Target, a Thalassospira thioesterase domain-containing protein: MAQFEPQNPNYDAEVRHRFSQQPYNLSIGAEVVDVKPGRVEIVVPSRADLIQHNGYFHGGLIAGLADIAGGFAGWSLVAEDQGMLTIEYKLNIVAPGMGDQLRAVGEVVSRGRSIIVTRIDVFGMRNSEPVLCATSLQTLKVMKLPPELLSNAA

Starting antibody Fv: VH: EVQLVQSGAEVKKPGSSVKVSCKASGYLSKKSNISWVRQAPGQGLEWMGEILIINGLAYYAQKFQGRVTITADESTSTAYMELSSLRSEDTAVYYCARIEYSGGIISHYWGQGTLVTVSS VL: NFMLTQPHSVSESPGKTVTISCTRSSGSILSSAVQWYQQRPGSAPTTVIYRNSERPSGVPDRFSGSIDSSSNSASLTISGLKTEDEADYYCQSRDPRNNAKVFGGGTKLTVL

Co-folded model of the target and the binder:
């Protein structure tokens, strides 16, 4: 069950907006599946330029997707004038990344005033059947956003 | 710019299968995905499925799951789409489309289409 | 899956500008990138916009794509209309929940 109350009642729209504004997410074809307070799911569809010659997703992509999912899980809980910076994460790739898409599930484990810890699991999907390929713990720093980065949503 | 040549029109009876080919000019790059899209007479476009050439993984729209098989043969630079248990509503033009990823450039190519008519 | 709704037809004079809308019925238009395809009568489709606003090589810059999150829609804008632009236009997006590609119903553009 959701364990955390978001400081921004418009967290869903804010997360989706921030996600869509990052050129990296658009470049790799990353997409948002679900947004809940302290929990974000994203996917990347399989593409030839994201897959190694052996048919597996690149480990760097798996890591990037974990960072994004965990970061936005944290971002879903903070105030309108705040954002997230990754401090560190450890990624364990426990099986080959295979499937028609990768799905990353980021979930807040611990919320402090300035530090948020998330857990991320990454799955290779085959027609909606998930197979775990990586798991991570991530430490995030809560940051105040400069005025020019604030959302213009009315 | 013709880079994909599809097999010719076919007339089929209900309950049978059809296998449409899509041959790439030159080499079928591992940096390519091949999608299959159909269009019934007077109707819009409908996505059927896709294959990644690099690993041979195919995936399908839910509507076609269990009836469609998409494959590729790298030695002949040809992709195939096979649709089984044909019905009259499967009458359509079937297109292959290639998306190629090379050097940060994304190239989009479409085959000429293959008319499949299903009639008793 | 969600639906993408397009107007059935639009018309405009040569030299003018037309905008074709593509409205997503459920979930956010921001969830997945939008592509646009042109299909001239009797021909295979061709891609004119991908990743919301990018043009493949050979597509004139008078074709542009945009997203409006407040109306949950995408738009294809064609400026400086020419008679060869007369075609059917389809938007397309993805449903990430089941990895499905979803097409809009198509818009017939007539250039008078």
């Amino acid at each position: 069950m959701a364990q955390f109350e978001p400081q921004n009642p418009n967290y869903d729209a804010e997360v989706r907006h921030r996600f869509s504004q990052q050129p990296y997410n658009l470049s790799i074809g990353a997409e948002v599946v679900d947004v809940k307070p302290g929990r974000v799911e994203i996917v990347v569809p399989s593409r030839a330029d994201l897959i190694q010659h052996n048919g597996y997703f690149h480990g760097g992509l798996i890591a990037g997707l974990a960072d994004i999912a965990g970061g936005f899980a944290g971002w879903s809980l903070v105030a309108e004038d705040q954002g997230m910076l990754t401090i560190e994460y450890k990624l364990n790739i426990v099986a080959p990344g295979m499937g028609d898409q990768l799905r990353a599930v980021g979930e807040v484990v611990s919320r402090g005033r300035s530090i948020i810890v998330t857990r991320i699991d990454v799955f290779g999907m085959r027609n909606s059947e998930p197979v775990l390929c990586a798991t991570s713990l991530q430490t995030l720093k809560v940051m105040k956003l400069p005025p020019e980065l604030l959302s213009n949503a009315a | 710019e013709v880079q994909l040549v599809q097999s010719g029109a076919e007339v089929k009876k209900p309950g049978s299968s059809v296998k449409v080919s899509c041959k790439a000019s030159g080499y079928l790059s591992k940096k390519s995905n091949i999608s299959w899209v159909r269009q019934a007479p007077g109707q819009g476009l409908e996505w059927m499925g896709e294959i990644l050439i690099i690993n041979g993984l195919a995936y399908y729209a839910q509507k076609f799951q269990g009836r469609v098989t998409i494959t590729a043969d790298e030695s002949t630079s040809t992709a195939y789409m096979e649709l089984s248990s044909l019905r009259s509503e499967d009458t359509a033009v079937y297109y292959c489309a290639r998306i190629e990823y090379s050097g940060g450039i994304i190239s989009h190519y479409w085959g000429q289409g293959t008319l499949v008519t299903v009639s008793s | 899956n969600f639906m993408l709704t397009q107007p059935h037809s639009v018309s405009e004079s040569p030299g003018k500008t037309v905008t074709i809308s593509c409205t997503r019925s459920s979930g956010s238009i921001l969830s997945s990138a939008v592509q646009w395809y042109q299909q001239r009568p009797g021909s295979a489709p061709t891609t004119v916009i991908y990743r919301n606003s990018e043009r493949p090589s050979g597509v004139p810059d008078r074709f542009s794509g945009s997203i409006d999150s407040s109306s949950n829609s995408a738009s294809l804008t064609i400026s400086g209309l020419k008679t060869e632009d007369e075609a059917d236009y389809y938007c397309q997006s993805r449903d990430p929940r089941n990895n499905a590609k979803v097409f809009g119903g198509g818009t017939k553009l007539t250039v008078l």

Binder residues carry H: (heavy) or L: (light) and are numbered sequentially along each chain; unprefixed residues belong to the target. The light chain initially met Arg16, Ser27, the Glu31–Val33 strand, Pro45, Asp100 and Gln101. The heavy chain covered parts of Ser46–Gly55, plus Gly99 and Asp100. All structures and binding effects here were computed, not measured. Each mutant was compared with the baseline, the best design up to that point.

## Mutant 1

L:Leu30His and L:Ser31Gly replaced residues touching Arg16, while L:Ser32Leu and L:Arg94Ser replaced Glu31's hydrogen-bond and salt-bridge partners. The predicted effect on binding was strongly unfavorable. No reliable pose emerged, possibly because the Glu31 carboxylate lost both polar partners.

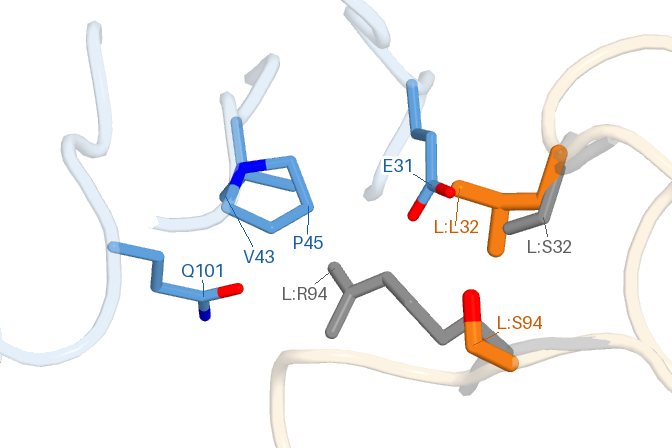
L:Arg94Ser and L:Ser32Leu overlaid on the baseline pose near Glu31 and Gln101, with old side chains gray, new ones orange and target residues blue. Dashes in these pictures mark polar contacts in a single prediction; the text goes by what most predictions agree on, which may be fewer bonds.

## Mutant 2

L:Arg94Lys and L:Pro96Tyr changed two residues that lay against Glu31 and hydrogen-bonded to Gln101. The pair was notable for severely impairing predicted binding. The complex was unresolved; lysine may not reproduce arginine's spread of hydrogen bonds, and tyrosine may crowd the strand.

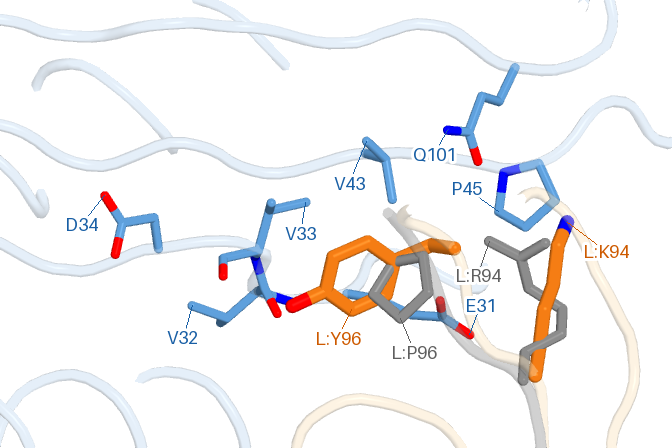
L:Pro96Tyr and L:Arg94Lys overlaid on the baseline pose near Glu31, Val33 and Gln101.

## Mutant 3

L:Leu30Gly and L:Pro96Ala trimmed residues touching Arg16 and Glu31/Val33, respectively, alongside peripheral L:Arg97Ser and noncontacting L:Ala100Val. The modeled grip loosened. L:Gly30 only grazed Ser20, and L:Ala96 kept Glu31 and its backbone bond to Gln101 but lost Val33. Reduced nonpolar packing was a plausible cause.

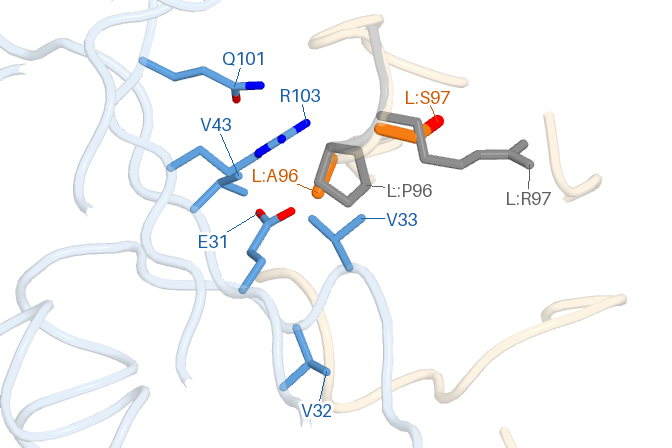
L:Pro96Ala and L:Arg97Ser near Glu31, Val33 and Gln101.

## Mutant 4

H:Ser32Phe, H:Tyr101Asn, L:Arg51Gln and L:Arg94Lys altered residues that respectively grazed Ala48, rested on Arg47 and Asp49, bonded to Ser27 and paired with Glu31. In the model, they appeared to impair binding greatly. No dependable pose remained, perhaps because both chains lost anchors at once.

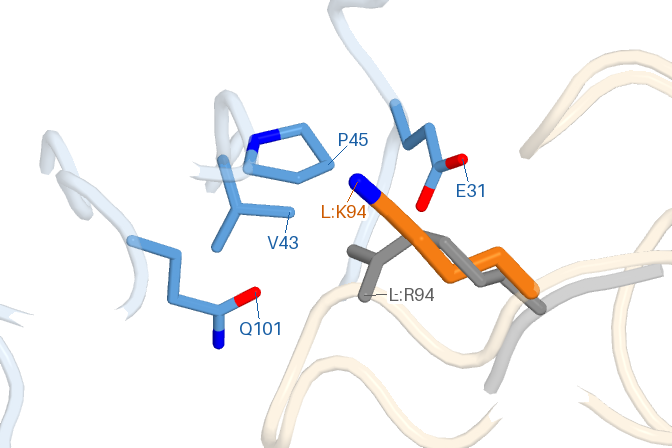
L:Arg94Lys overlaid on the baseline pose near Glu31, Pro45 and Gln101.

## Mutant 5

H:Ile54Val shortened a side chain lying on Ile51 and His53, and L:Arg97Trp enlarged one skimming Val33, Arg103 and Ser128. These swaps sharply decreased predicted affinity. The binder could not be placed confidently, leaving lost packing and added bulk as possible causes.

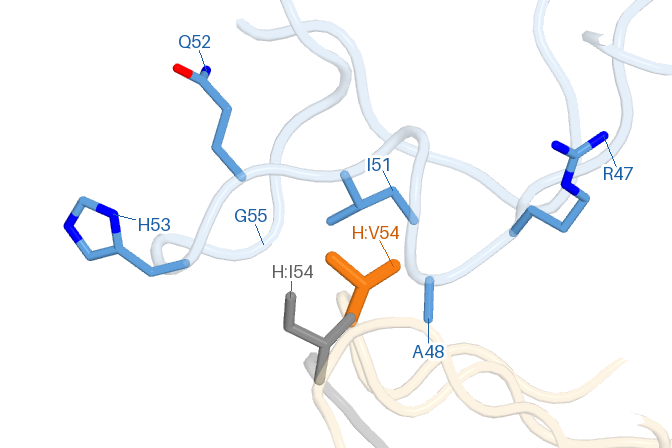
H:Ile54Val overlaid on the baseline pose near Ile51 and His53.

## Mutant 6

H:Leu57Ile changed a contact with Gly99 and Asp100. It came with H:Ser32Phe and L:Asn52Met, at marginal contacts with Ala48 and Leu26, and noncontacting L:Asn98Gln. Once these were introduced, the Fv became a much weaker predicted binder. Its placement was uncertain, so contacts offered no explanation.

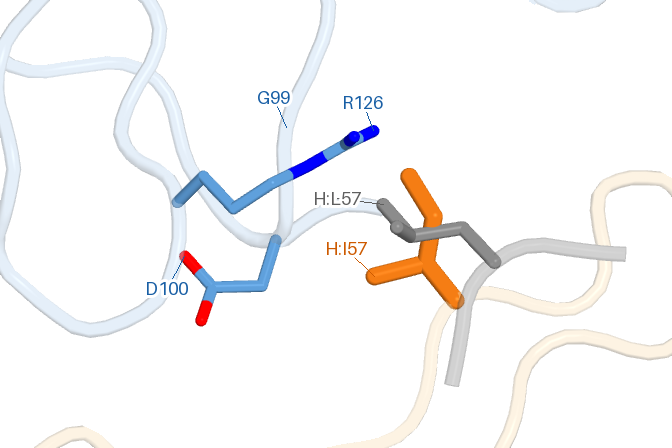
H:Leu57Ile near Gly99, Asp100 and Arg126.

## Mutant 7

H:Ile54Trp and L:Arg94Lys altered the Ile51/His53 packing and Glu31 salt bridge, while H:Ser32Gly and L:Ser28Asn changed residues brushing Ala48 and Arg16. The computed effect was unfavorable. No trustworthy pose resulted; tryptophan may have been too large, or lysine an inadequate substitute.

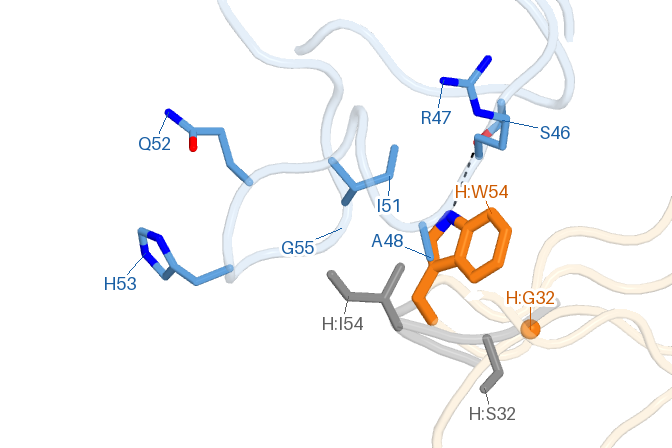
H:Ile54Trp and H:Ser32Gly near Ala48, Ile51 and His53.

## Mutant 8

H:Lys31Asn changed a residue grazing Ala48, and L:Ser31Asp one hydrogen-bonded to Arg16 and, backbone to backbone, Val32. The pair was notable for greatly improving predicted binding, and became the baseline.

L:Asp31 formed a salt bridge with Arg16 and packed against Val32, keeping the backbone bond. L:Pro96 gained Val43, while L:Asn99 lost its bond to the Asp100 backbone. Since H:Asn31 still only grazed Ala48, the new charge pair was the likelier cause, although neither swap was tested alone.

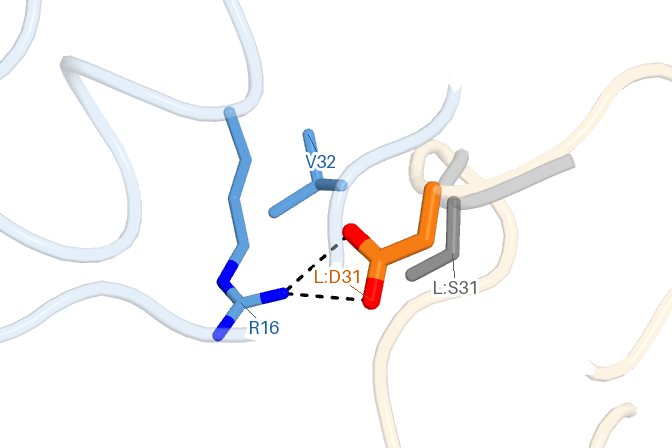
L:Ser31Asp near Arg16 and Val32.

## Mutant 9

L:Pro96Asn and L:Asn99Tyr replaced residues seated on Glu31/Val33/Val43 and Asp100, respectively. H:Asn55Ser and L:Asn52Ala changed faint contacts with Ile51/Gly55 and Leu26. The predicted grip loosened markedly. The binder shifted, bringing L:Asn96 and L:Tyr99 to Ile51 and breaking L:Asp31's backbone bond to Val32. Losing proline's rigidity and nonpolar surface may have contributed.

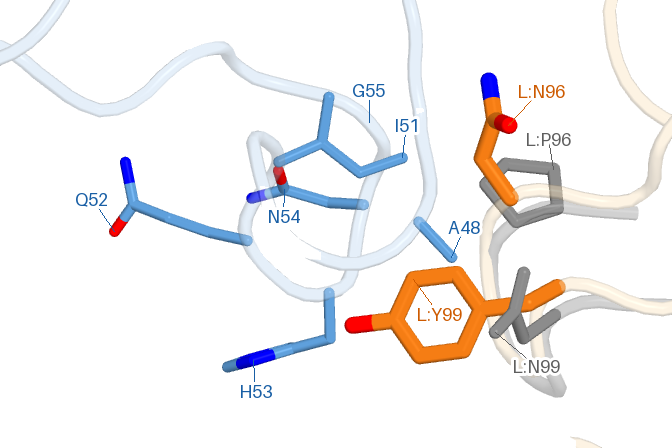
L:Pro96Asn and L:Asn99Tyr near Ala48, Ile51 and Gly55, with the baseline overlaid on the new pose.

## Mutant 10

L:Leu30Phe altered packing against Arg16 and Ser20, and L:Asn99Gly removed a side chain bonded to Asp100. H:Asn31Ser and L:Ser28Gly changed residues skimming Ala48 and Arg16. As modeled, the set appeared to impair binding severely. L:Phe30 traded Arg16 for His17, L:Gly99 made no lasting contact, and L:Pro96 lost Val43, suggesting that both light-chain loops fitted less well.

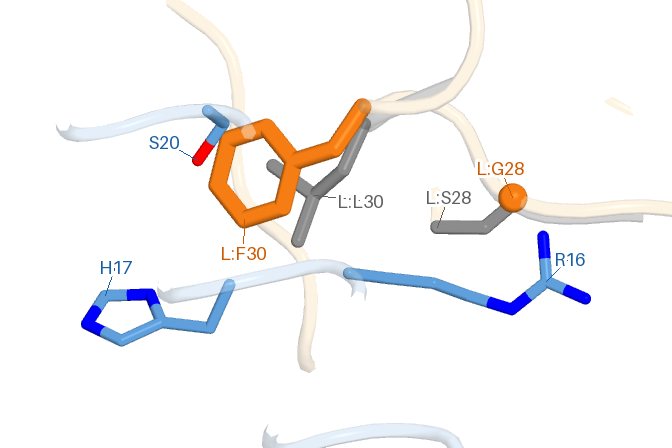
L:Leu30Phe and L:Ser28Gly near Arg16, His17 and Ser20.

## Mutant 11

H:Leu52Tyr enlarged a residue resting on Ser46 and Arg47, and L:Arg94Lys again replaced Glu31's partner. The swaps decreased predicted affinity steeply. As with every mutant carrying L:Lys94, no reliable pose emerged, suggesting that charge alone was insufficient there, though crowding by tyrosine was also possible.

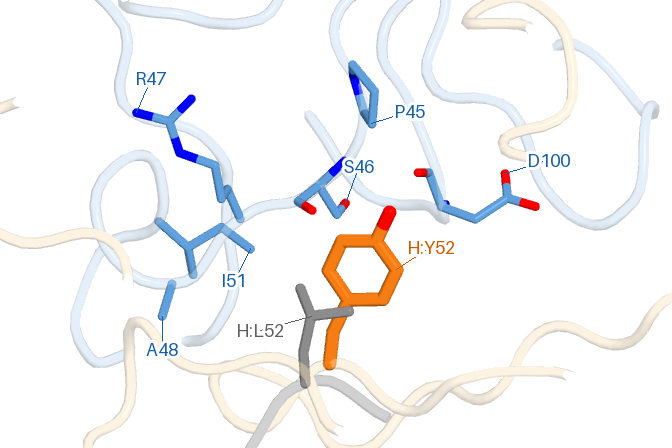
H:Leu52Tyr overlaid on the baseline pose near Ser46 and Arg47.

## Mutant 12

H:Tyr101Phe, L:Leu30Tyr, L:Ser32Val and L:Asn99Asp changed the respective partners of Arg47/Asp49, Arg16/Ser20, Glu31 and Asp100. With these in place, the Fv was predicted to bind far more weakly. Its position was unresolved. Valine's inability to replace serine's hydroxyl, or repulsion between L:Asp99 and Asp100, could have contributed.

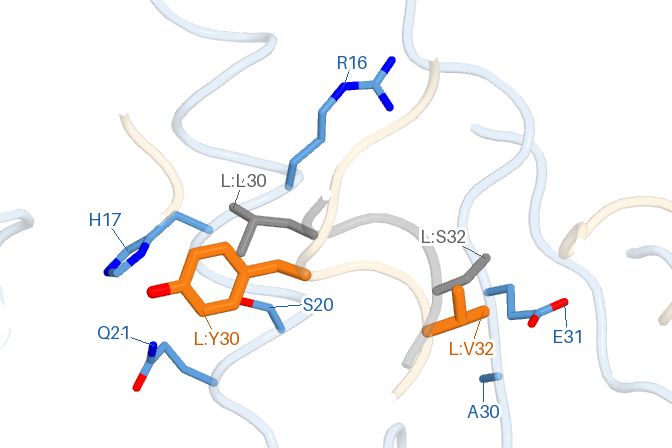
L:Leu30Tyr and L:Ser32Val overlaid on the baseline pose near Arg16, Ser20 and Glu31.

## Mutant 13

L:Asp31Glu lengthened the acid engaging Arg16 and Val32, and H:Ser32Thr changed a residue brushing Ala48. The predicted effect was unfavorable. H:Thr32 still brushed Ala48, but L:Glu31 lost both salt bridge and backbone bond, merely skimming Glu31–Val33. Packing of H:Leu57 on Asp100 and L:Arg94 on Glu31 also disappeared. The extra methylene probably spoiled the fit despite preserving charge.

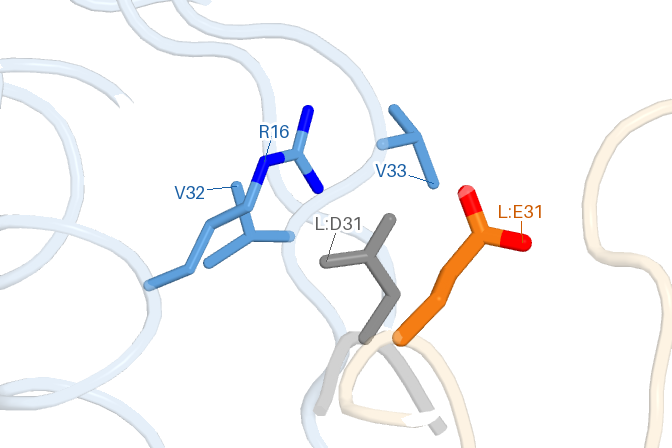
L:Asp31Glu near Arg16, Val32 and Val33.

## Mutant 14

H:Leu52Pro, L:Arg94Tyr and L:Asn99Asp replaced partners of Ser46/Arg47, Glu31 and Asp100, alongside H:Ser32Asp near Ala48. The combination was notable for greatly impairing modeled binding. The binder adopted another pose, with H:Pro52 on Asp100, L:Tyr94 on Arg126, Asn127 and Glu129, and L:Asp99 bonded to Asn127. Losing anchors on both chains probably disfavored the original arrangement.

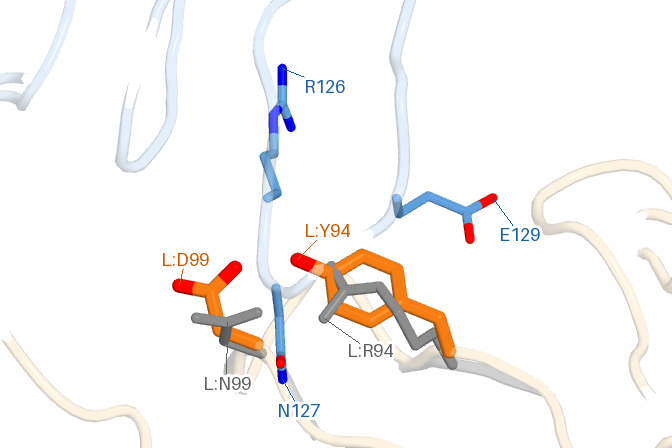
L:Arg94Tyr and L:Asn99Asp near Arg126, Asn127 and Glu129, with the baseline overlaid on the new pose.

## Mutant 15

H:Tyr59Ile and L:Asn99Ile changed two Asp100 contacts, H:Tyr101Val the Arg47/Asp49 contact, and L:Ser32Met a hydrogen-bond partner of Glu31. The computed grip slackened greatly. No convincing pose was found; nonpolar side chains presumably suited these charged residues poorly.

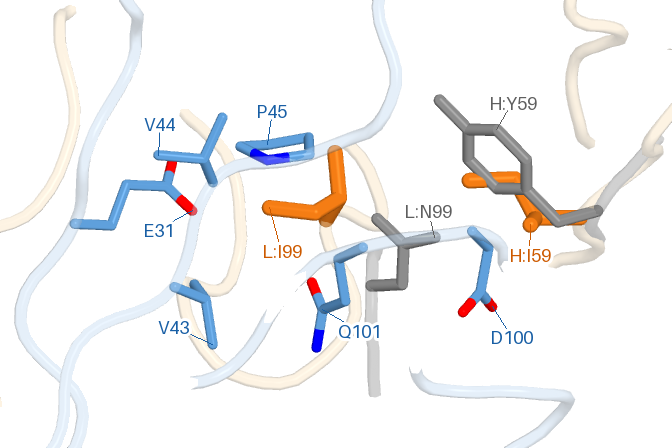
L:Asn99Ile and H:Tyr59Ile overlaid on the baseline pose near Asp100 and Gln101.

## Mutant 16

H:Glu100Asp, H:Ile106Val, H:His108Phe and L:Asn98Ser all changed residues without persistent target contact. In the model, they appeared to enhance binding, and this mutant became the baseline.

The new residues made no steady contact either. However, H:Asn33, H:Tyr59 and L:Arg97 gained hydrogen bonds to the backbones of Ala48, Gly99 and Val33, respectively, while H:Leu57 lost its packing on Gly99 and Asp100. An indirect adjustment of the loops was plausible, but no single swap could be credited.

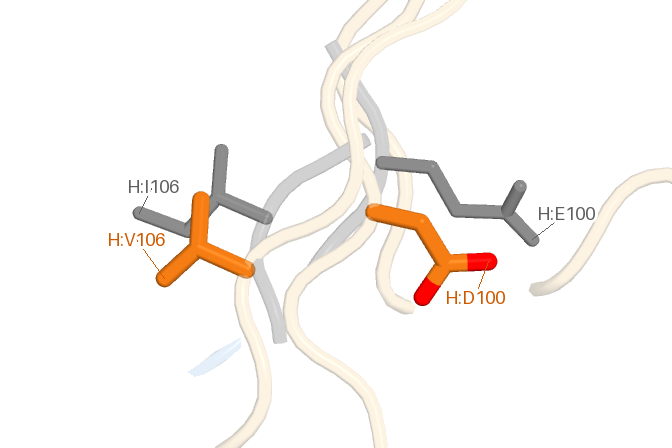
H:Glu100Asp and H:Ile106Val, with no target residue close enough to draw.

## Mutant 17

H:Tyr59Asn replaced a ring touching Ser46 and Asp100 and bonded to Gly99. L:Arg51Ser replaced a residue bonded to the Leu26 and Ser27 backbones but close to the like-charged Arg47. Once both were introduced, the Fv became a far weaker predicted binder. The pose changed, leaving H:Asn59 without steady contact and L:Ser51 grazing Leu149. The lost bonds apparently outweighed any relief of repulsion.

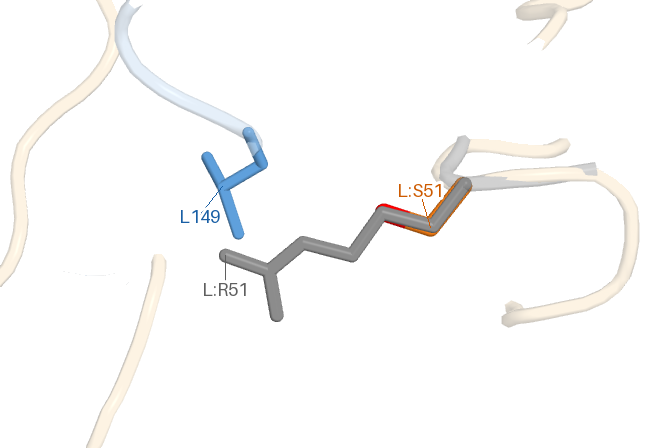
L:Arg51Ser near Leu149, with the baseline overlaid on the new pose.

## Final design and target preferences

Mutant 16 was best overall, with predicted binding far better than the start. It carried H:Lys31Asn, H:Glu100Asp, H:Ile106Val, H:His108Phe, L:Ser31Asp and L:Asn98Ser, and its interface was modeled confidently.

Final sequence: VH: EVQLVQSGAEVKKPGSSVKVSCKASGYLSKNSNISWVRQAPGQGLEWMGEILIINGLAYYAQKFQGRVTITADESTSTAYMELSSLRSEDTAVYYCARIDYSGGIVSFYWGQGTLVTVSS VL: NFMLTQPHSVSESPGKTVTISCTRSSGSILDSAVQWYQQRPGSAPTTVIYRNSERPSGVPDRFSGSIDSSSNSASLTISGLKTEDEADYYCQSRDPRSNAKVFGGGTKLTVL

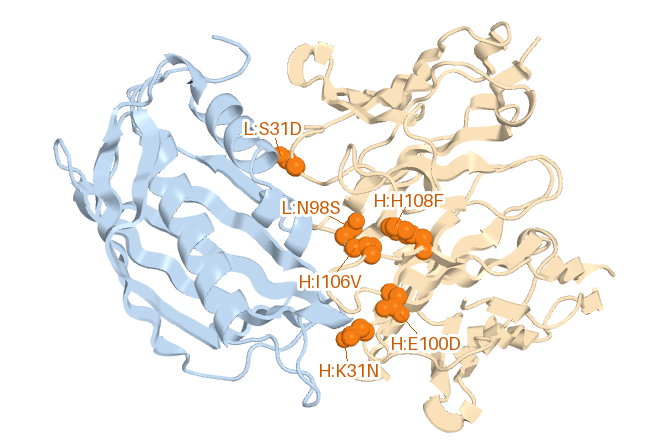
The final complex, with the target pale blue, the binder pale orange and side chains differing from the start as orange spheres.

Because swaps always came in groups, preferences at single positions remained inferences. On the light chain, the predictions favored complementary charges of suitable shape: aspartate at L:31 for Arg16, and arginine at L:94, supported by serine at L:32, for Glu31. They also favored nonpolar packing from L:Leu30 and L:Pro96, and hydrogen bonds from L:Arg51, L:Arg97 and L:Asn99.

On the heavy chain, they favored aliphatic H:Leu52 and H:Ile54 against Ser46–His53, tyrosines at H:59 and H:101, and H:Asn33 bonded to the Ala48 backbone. They disfavored glutamate at L:31, lysine at L:94, aromatic bulk at the aliphatic contacts, and nonpolar replacements for the polar partners of Glu31 and Asp100. With those anchors retained, the predictions left room for gains at positions outside the contact surface.